Engineer: The target is a solute-binding protein family 3/N-terminal domain-containing protein from Coriobacteriia.

Target sequence: MLLDGEIDLICGCYSIADSRLENFDFSPAYYDDKVVAVVQNSSMTETIDDLKGRSFGTMAGSNAAPLLSIKLYEIGFSDGEVVTANEDNSDCTFDTWRLLQFPSYQELSDALEAGDVDAMVLDSAIAQTYLDDKRAVLEDFVVAEQSYGVATQKGSELSQPVADAVQEMLDDGTIEALVNKWN

Starting minibinder: SDDDDARKLSKLQSFVSKFLRFIKKQIEKGNVDPKIAVLLIDILMYIQKKFIKKAKGPSEEDIEEFEEIEEEAEEVEKEIRKKKKKAKKKQ

Computed backbone of the complex, before any changes:
Amino acid sequence: MLLDGEIDLICGCYSIADSRLENFDFSPAYYDDKVVAVVQNSSMTETIDDLKGRSFGTMAGSNAAPLLSIKLYEIGFSDGEVVTANEDNSDCTFDTWRLLQFPSYQELSDALEAGDVDAMVLDSAIAQTYLDDKRAVLEDFVVAEQSYGVATQKGSELSQPVADAVQEMLDDGTIEALVNKWN
Amino acid sequence: SDDDDARKLSKLQSFVSKFLRFIKKQIEKGNVDPKIAVLLIDILMYIQKKFIKKAKGPSEEDIEEFEEIEEEAEEVEKEIRKKKKKAKKKQ
Repeated sequence: MLLDGEIDLICGCYSIADSRLENFDFSPAYYDDKVVAVVQNSSMTETIDDLKGRSFGTMAGSNAAPLLSIKLYEIGFSDGEVVTANEDNSDCTFDTWRLLQFPSYQELSDALEAGDVDAMVLDSAIAQTYLDDKRAVLEDFVVAEQSYGVATQKGSELSQPVADAVQEMLDDGTIEALVNKWN
Repeated sequence: SDDDDARKLSKLQSFVSKFLRFIKKQIEKGNVDPKIAVLLIDILMYIQKKFIKKAKGPSEEDIEEFEEIEEEAEEVEKEIRKKKKKAKKKQ
């Protein structure tokens, strides 16, 4: 969402390991989320170990792919080494899993339904758009914690006033009220 | 200074206007949770109000721009609410 080449954008999502933070200033976080794995109920996938040897899908350009590869290495699922990759890295094979990247979340969702990937990995907030009664979030597996902040160009004269405004809204309960308004 | 405050307000308004056009398109594509989109829209509108309160005599053009942005934001939120209602009916 952050880097559309046609429009300078306010980023809503970041993680500590996100290298994109070097290009932006961020307000305090106004919302916290996580990166999760969504599976089809028909696959009978209950734990991350059920996905050994299987395919994971992400949206190209999101942080999900690098966060996923780090997480799978950290928990001992994968050795973290790419065995093969195509030219643009949209199809990468690791020792214990395969990464497929899609140009949109709709195409990723269609791929999960078709069985072209065994899990779709994305921010939980975005996943809500694509959940239905045929799908489940893999409960014992969180790829990463994410925070949402208002992004501005690094060094912008707007960075501090925007950050101050968000902090005031956090302190006086305005952010909490806005979050609850839309639940 | 007054000129400094006015310039910052104008930059913020341009930014929010661009954001509203972008987020509307992303909602149509299904690339963003409507709840997160509305939350961010509401936050940006509150920030704009704070900038206007800080500005010592914003121009009539700046006030009109804020009102136009506010109307656009309300239309985007209305479309989001409408889509949420339709999604619930399909369940």

Analyst: All structures and binding effects here are predictions from modelled interfaces, not measurements.

Engineer: I need a binder at least as good as the starting design. Does K11Q clear that bar?

Analyst: No, it is predicted to fall short. Binder Lys11, in helix 1, lies against target Glu157 and Leu158 and forms a salt bridge with the glutamate. Neutral glutamine keeps only the leucine contact, so the lost charge pairing is the likely cost. The starting design remains the incumbent.

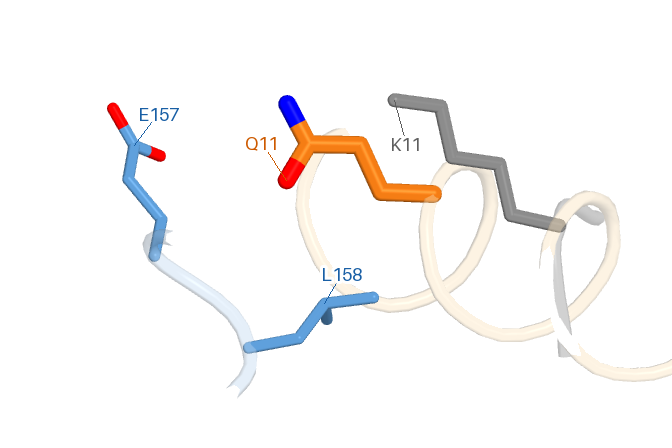
K11Q beside target Glu157 and Leu158, with the old side chain gray, the new one orange and target residues blue. Throughout, dashed lines are the polar contacts of just the one model drawn; the text goes by what most predictions agree on, which may be fewer bonds.

Engineer: Is K8V+F15N+N31I bad news for binding?

Analyst: Neither good nor bad, by prediction, so the incumbent stays. In helix 1, binder Val8 trades target Glu157 and Leu158 for Pro161, while binder Asn15 keeps target Leu9 but loses Ile10. In the binder's loop, Ile31 reaches target Met59. Gains and losses may cancel.

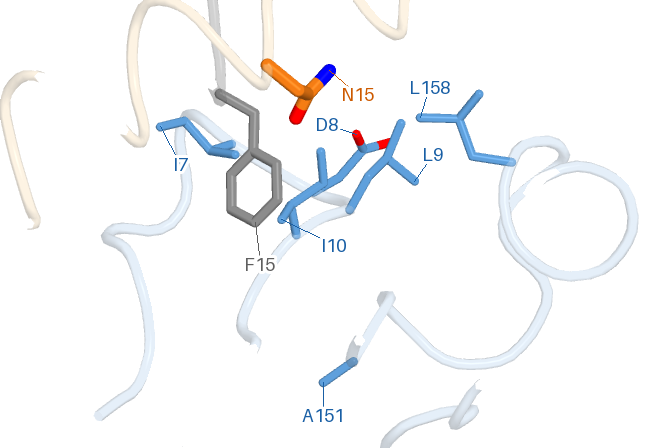
F15N with target Leu9, Ile10 and their neighbours.

Engineer: Is I23M a stronger or weaker binder than the incumbent?

Analyst: Neither, it is modelled about on par and is not kept. Binder Ile23, in helix 1, touches target Met1, whereas the methionine replacing it finds no lasting partner. That contact seems dispensable.

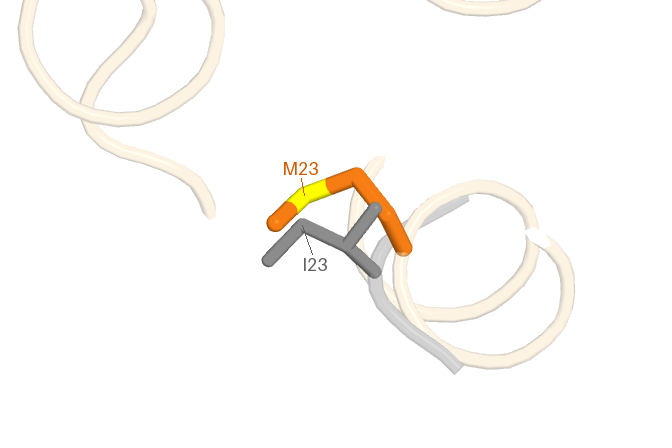
I23M, with the old binder laid onto the new pose.

Engineer: Is A37D+Y46I+F51L a gain or a loss?

Analyst: A predicted gain, and it becomes the incumbent. All three substitutions sit in helix 2. Binder Ile46 keeps target Met169 but gives up the tyrosine's contacts with Thr174 and Leu178. Binder Leu51 only grazes target Pro161, where phenylalanine covered both it and Leu158, and position 37 has no stable contact either way. Elsewhere, binder Ile47 gains target Met169, and the binder's tail reaches target Gln106 and Tyr130. Smaller side chains may let the helix settle differently, but no single substitution can take the credit.

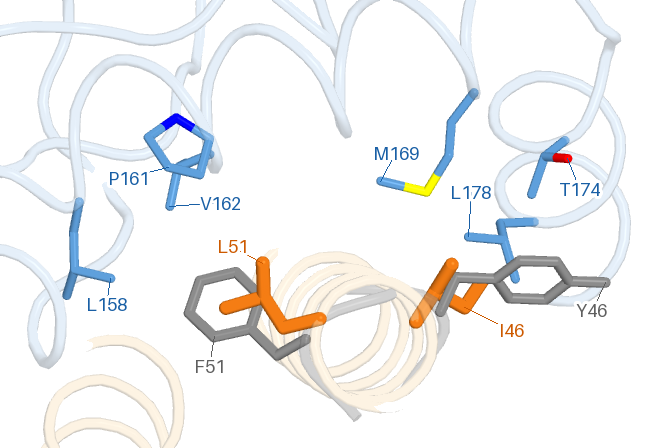
Y46I+F51L with target Leu158, Pro161, Met169, Thr174 and Leu178.

Engineer: How does I43L+E77Q+Q91L affect recognition of the target?

Analyst: Predicted recognition is essentially the same, so the incumbent holds. In helix 2, binder Leu43 keeps target Tyr30 and swaps Ile175 for Met169, a similarly hydrophobic partner. Binder Gln77, in helix 3, rests on target Trp182 as the glutamate does, while the binder's terminal Leu91 loses target Tyr130.

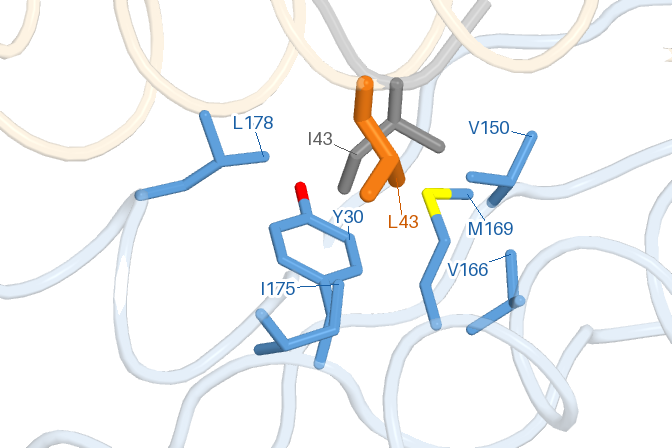
I43L among target Tyr30, Met169, Ile175 and nearby residues.

Engineer: Rate K18W as a change to binding.

Analyst: Neutral in the predictions, and not carried forward. Binder Lys18, in helix 1, only brushes target Leu3. Tryptophan offers a broad nonpolar face to target Met1, apparently to little benefit.

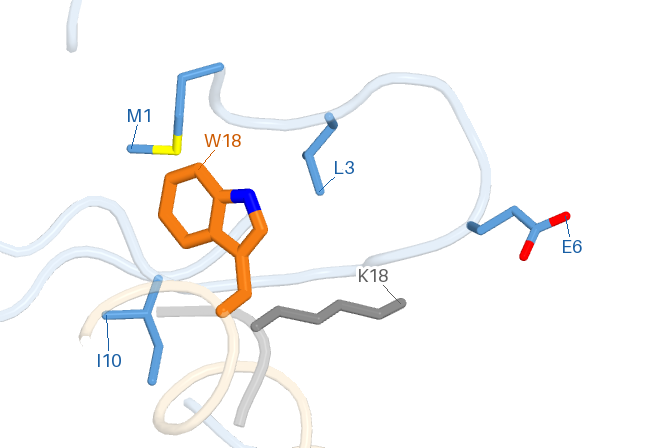
K18W with target Met1, Leu3, Glu6 and Ile10.

Engineer: Does F15Y+K18N at least equal the incumbent?

Analyst: Yes, it is predicted to match it, without displacing it. Binder Tyr15 sits more fully on target Ile10 than phenylalanine does, and binder Asn18 loses the faint contact with target Leu3. These helix 1 positions appear tolerant.

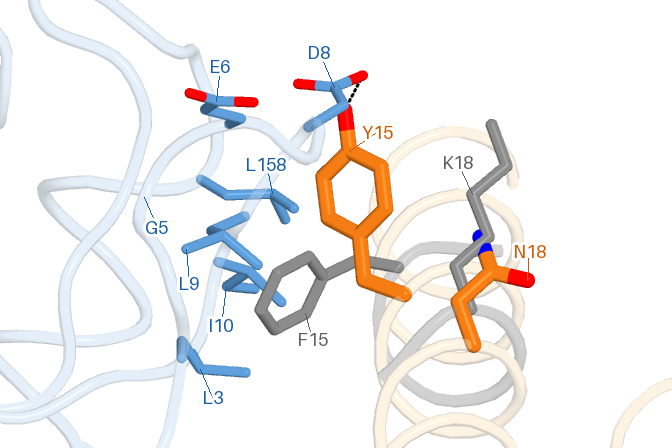
F15Y+K18N near target Leu3, Leu9 and Ile10.

Engineer: Is F22Y+N31Q bad news for binding?

Analyst: No, the prediction is good news, and this becomes the incumbent. In helix 1, binder Phe22 has no persistent contact at this point, whereas Tyr22 lies against target Met1 and Leu3. In the loop, binder Gln31 keeps target Met59 and adds a hydrogen bond to the backbone of Pro103, plausibly through its longer reach. Binder Gly30 also gains a backbone-to-backbone hydrogen bond with target Tyr105. This step does not separate the two substitutions' contributions.

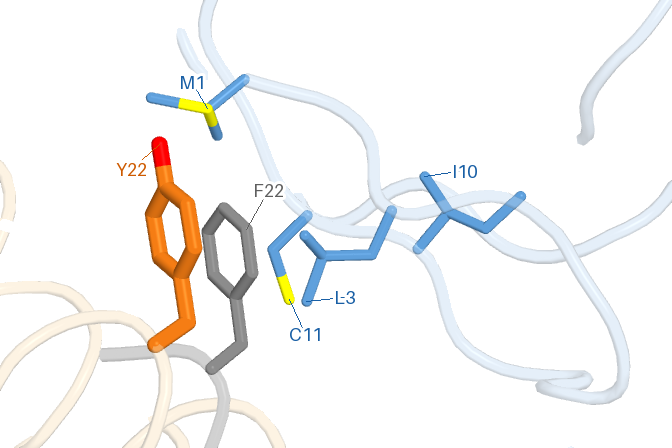
F22Y with target Met1, Leu3, Ile10 and Cys11.

Engineer: Is K8R+L39F+I47V stronger or weaker than the incumbent?

Analyst: Far weaker, as computed, so it is dropped. Binder Arg8 keeps the lysine's contacts and adds a hydrogen bond to the backbone of target Glu157. In helix 2, binder Phe39 loses target Tyr30 and Leu178 while gaining Trp182, and binder Val47 keeps target Ala165 but loses Val162 and Met169. A rigid ring and a shortened side chain probably fit this hydrophobic surface poorly, though the blame cannot be apportioned.

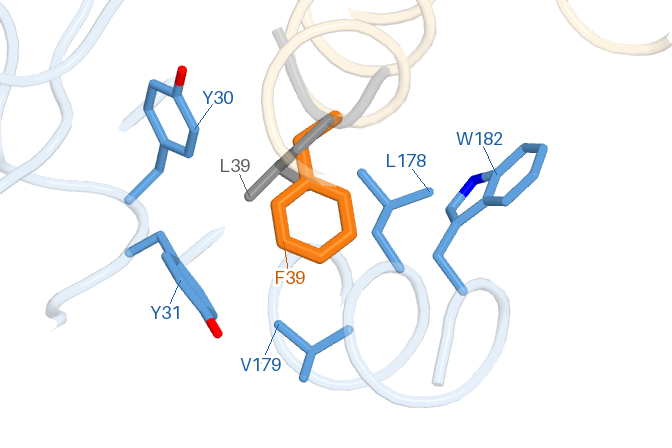
L39F with target Tyr30, Tyr31, Leu178, Val179 and Trp182.

Engineer: Is K18R+Q31E+L44R a gain or a loss?

Analyst: A large predicted loss, and the incumbent stands. Binder Glu31 loses target Met59 and Pro103, and the bond between binder Gly30 and target Tyr105 goes too. Binder Arg18 merely skims target Glu6 and Ile7. In helix 2, binder Arg44 forms a salt bridge with target Asp8 where leucine has no regular partner. The loosened loop or the new charge at 44 could be responsible; a new salt bridge is no guarantee of improvement.

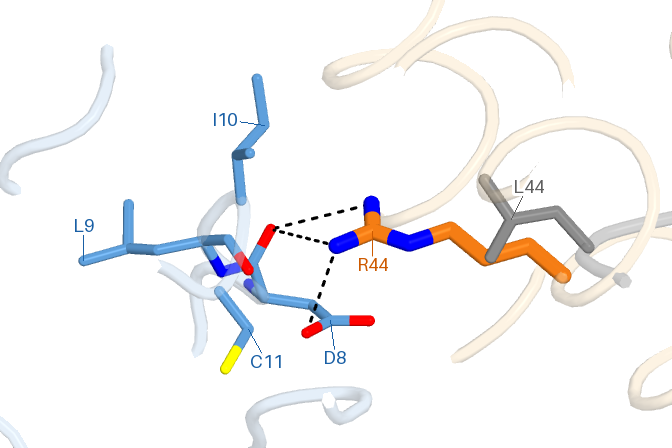
L44R with target Asp8, Leu9, Ile10 and Cys11.

Engineer: What does Q31R do to recognition?

Analyst: It looks essentially unchanged in the models, so the binder keeps Gln31. Arginine preserves the contacts with target Met59 and Pro103 and adds a hydrogen bond to the backbone of Ala60. Both side chains can donate to backbone carbonyls, which may explain why they are interchangeable here.

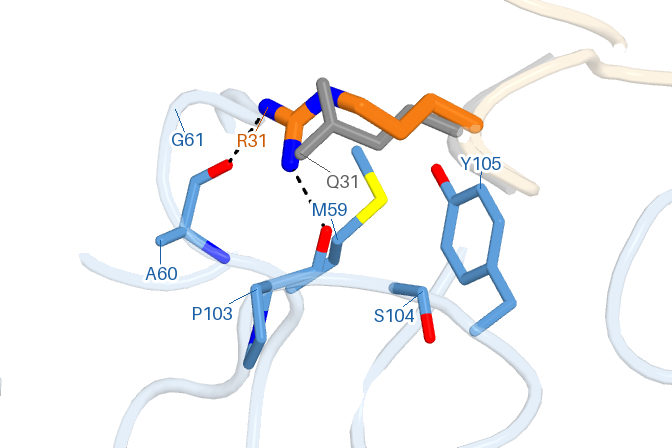
Q31R beside target Met59, Ala60, Pro103 and Tyr105.

Engineer: Rate I43F for binding.

Analyst: Very harmful, by prediction, and it is discarded. Binder Ile43 sits against target Tyr30 and Ile175. Phenylalanine keeps both and adds Met169 and Leu178, while binder Ile46 loses target Leu178. The added contacts do not explain the drop. Since leucine is tolerated here in an earlier combination, the ring may simply be too bulky for helix 2 to seat well.

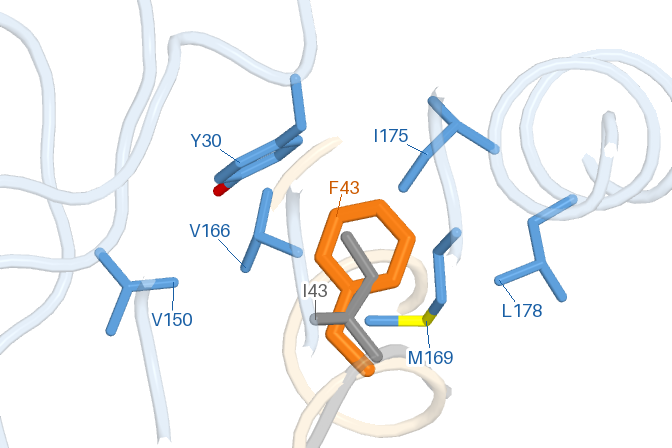
I43F among target Tyr30, Met169, Ile175 and Leu178.

Engineer: Does D33N clear the bar set by the incumbent?

Analyst: Yes, it is predicted to surpass it, and takes its place. Binder Asp33, in the loop, touches target Ile126 but puts a negative charge close to target Asp123. Asparagine keeps that packing and hydrogen-bonds to Asp123. With nearly the same shape, it seemingly turns a repulsion into an attraction.

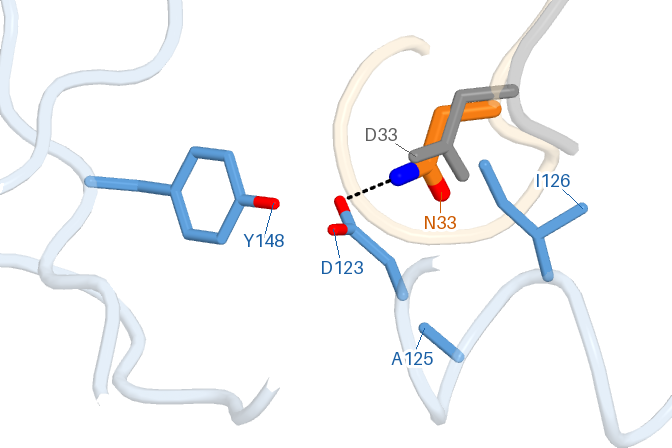
D33N with target Asp123, Ala125, Ile126 and Tyr148.

Engineer: Is D4R+R81Q+A87V bad news for binding?

Analyst: No, it is computed to be neither good nor bad, and is not kept. Binder position 4, in helix 1, makes no lasting contact either way. In helix 3, binder Gln81 rests on target Trp182 as arginine does, and binder Val87 extends from target Tyr130 to Thr129 with no evident net benefit.

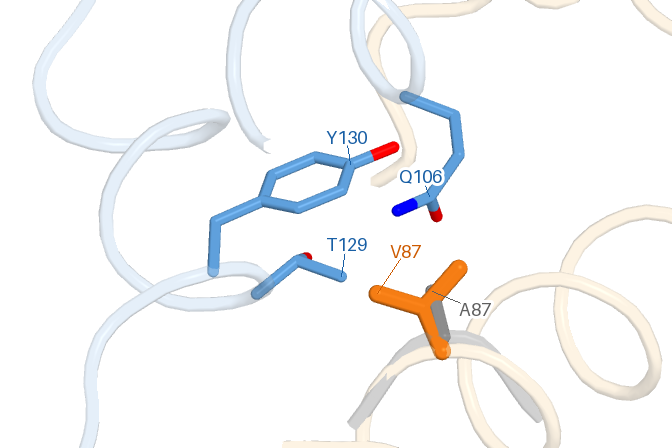
A87V with target Gln106, Thr129 and Tyr130.

Engineer: Is I46F stronger or weaker than the incumbent?

Analyst: Neither, predicted binding is about on par, so the binder keeps Ile46. Phenylalanine retains target Met169 and regains Thr174 and Leu178, the original tyrosine's partners. This position seems to have room for a ring without profiting from it, which cautions against crediting the earlier gain to a smaller residue 46.

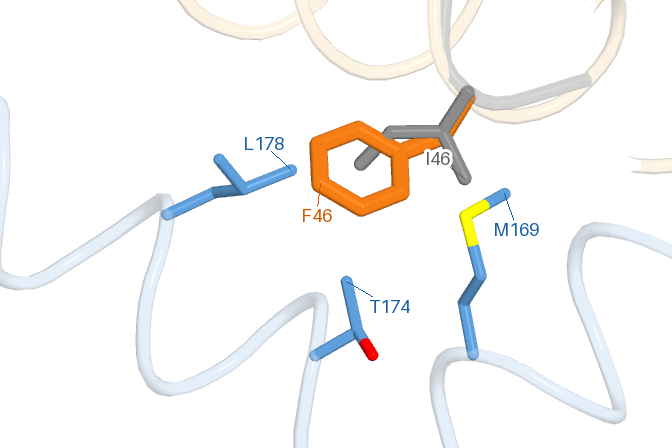
I46F with target Met169, Thr174 and Leu178.

Engineer: Is N33V a gain or a loss?

Analyst: A large predicted loss, so the binder keeps Asn33. Valine loses both the hydrogen bond to target Asp123 and the contact with Ile126. Nearby, binder Gly30 and Gln31 let go of target Tyr105 and Met59, respectively. A branched, nonpolar side chain cannot donate that hydrogen bond and may unsettle the whole loop.

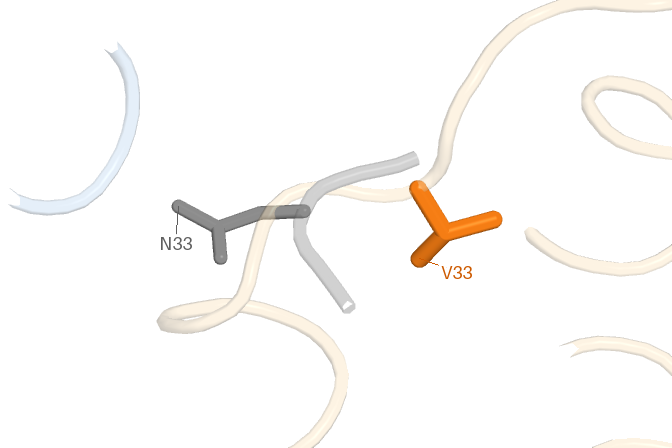
N33V, with the old binder laid onto the new pose.

Engineer: Which design is best overall?

Analyst: The one carrying F22Y+N31Q+D33N+A37D+Y46I+F51L. It is predicted to bind far better than the start, with a confidently modelled interface.

Final sequence: SDDDDARKLSKLQSFVSKFLRYIKKQIEKGQVNPKIDVLLIDILMIIQKKLIKKAKGPSEEDIEEFEEIEEEAEEVEKEIRKKKKKAKKKQ

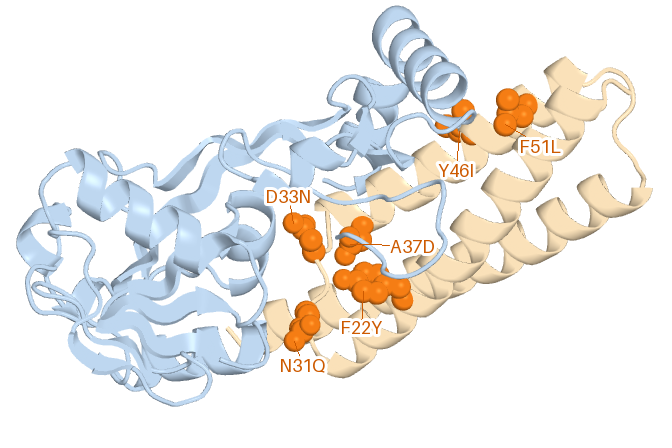
The final complex, with the target pale blue, the binder pale orange and side chains that differ from the start as orange spheres.

Engineer: What does this target want from a binder?

Analyst: The predictions favor medium-sized aliphatic side chains along helix 2. Binder Leu39, Ile43 and Ile47 cover a hydrophobic surface that includes target Tyr30, Tyr31, Val162, Met169, Ile175 and Leu178, while position 46 accepts isoleucine or phenylalanine. Binder Lys35, Asp42 and Lys50 add polar links to target Asn183, Lys181 and Glu168, respectively, though no step tests them.

In the loop, they favor hydrogen-bond donors: asparagine at 33 facing target Asp123, and glutamine or arginine at 31 facing the backbone of target Pro103. In helix 1, they favor keeping the positive Lys11 opposite target Glu157, with binder Tyr22 on target Met1 and Leu3. Binder positions 15, 18 and 23 look more forgiving.

They argue against phenylalanine at 43 and aspartate or valine at 33. L39F, I47V, Q31E and L44R are suspect too, although each appears only in combination. Matching size and charge seems to matter more here than adding contacts.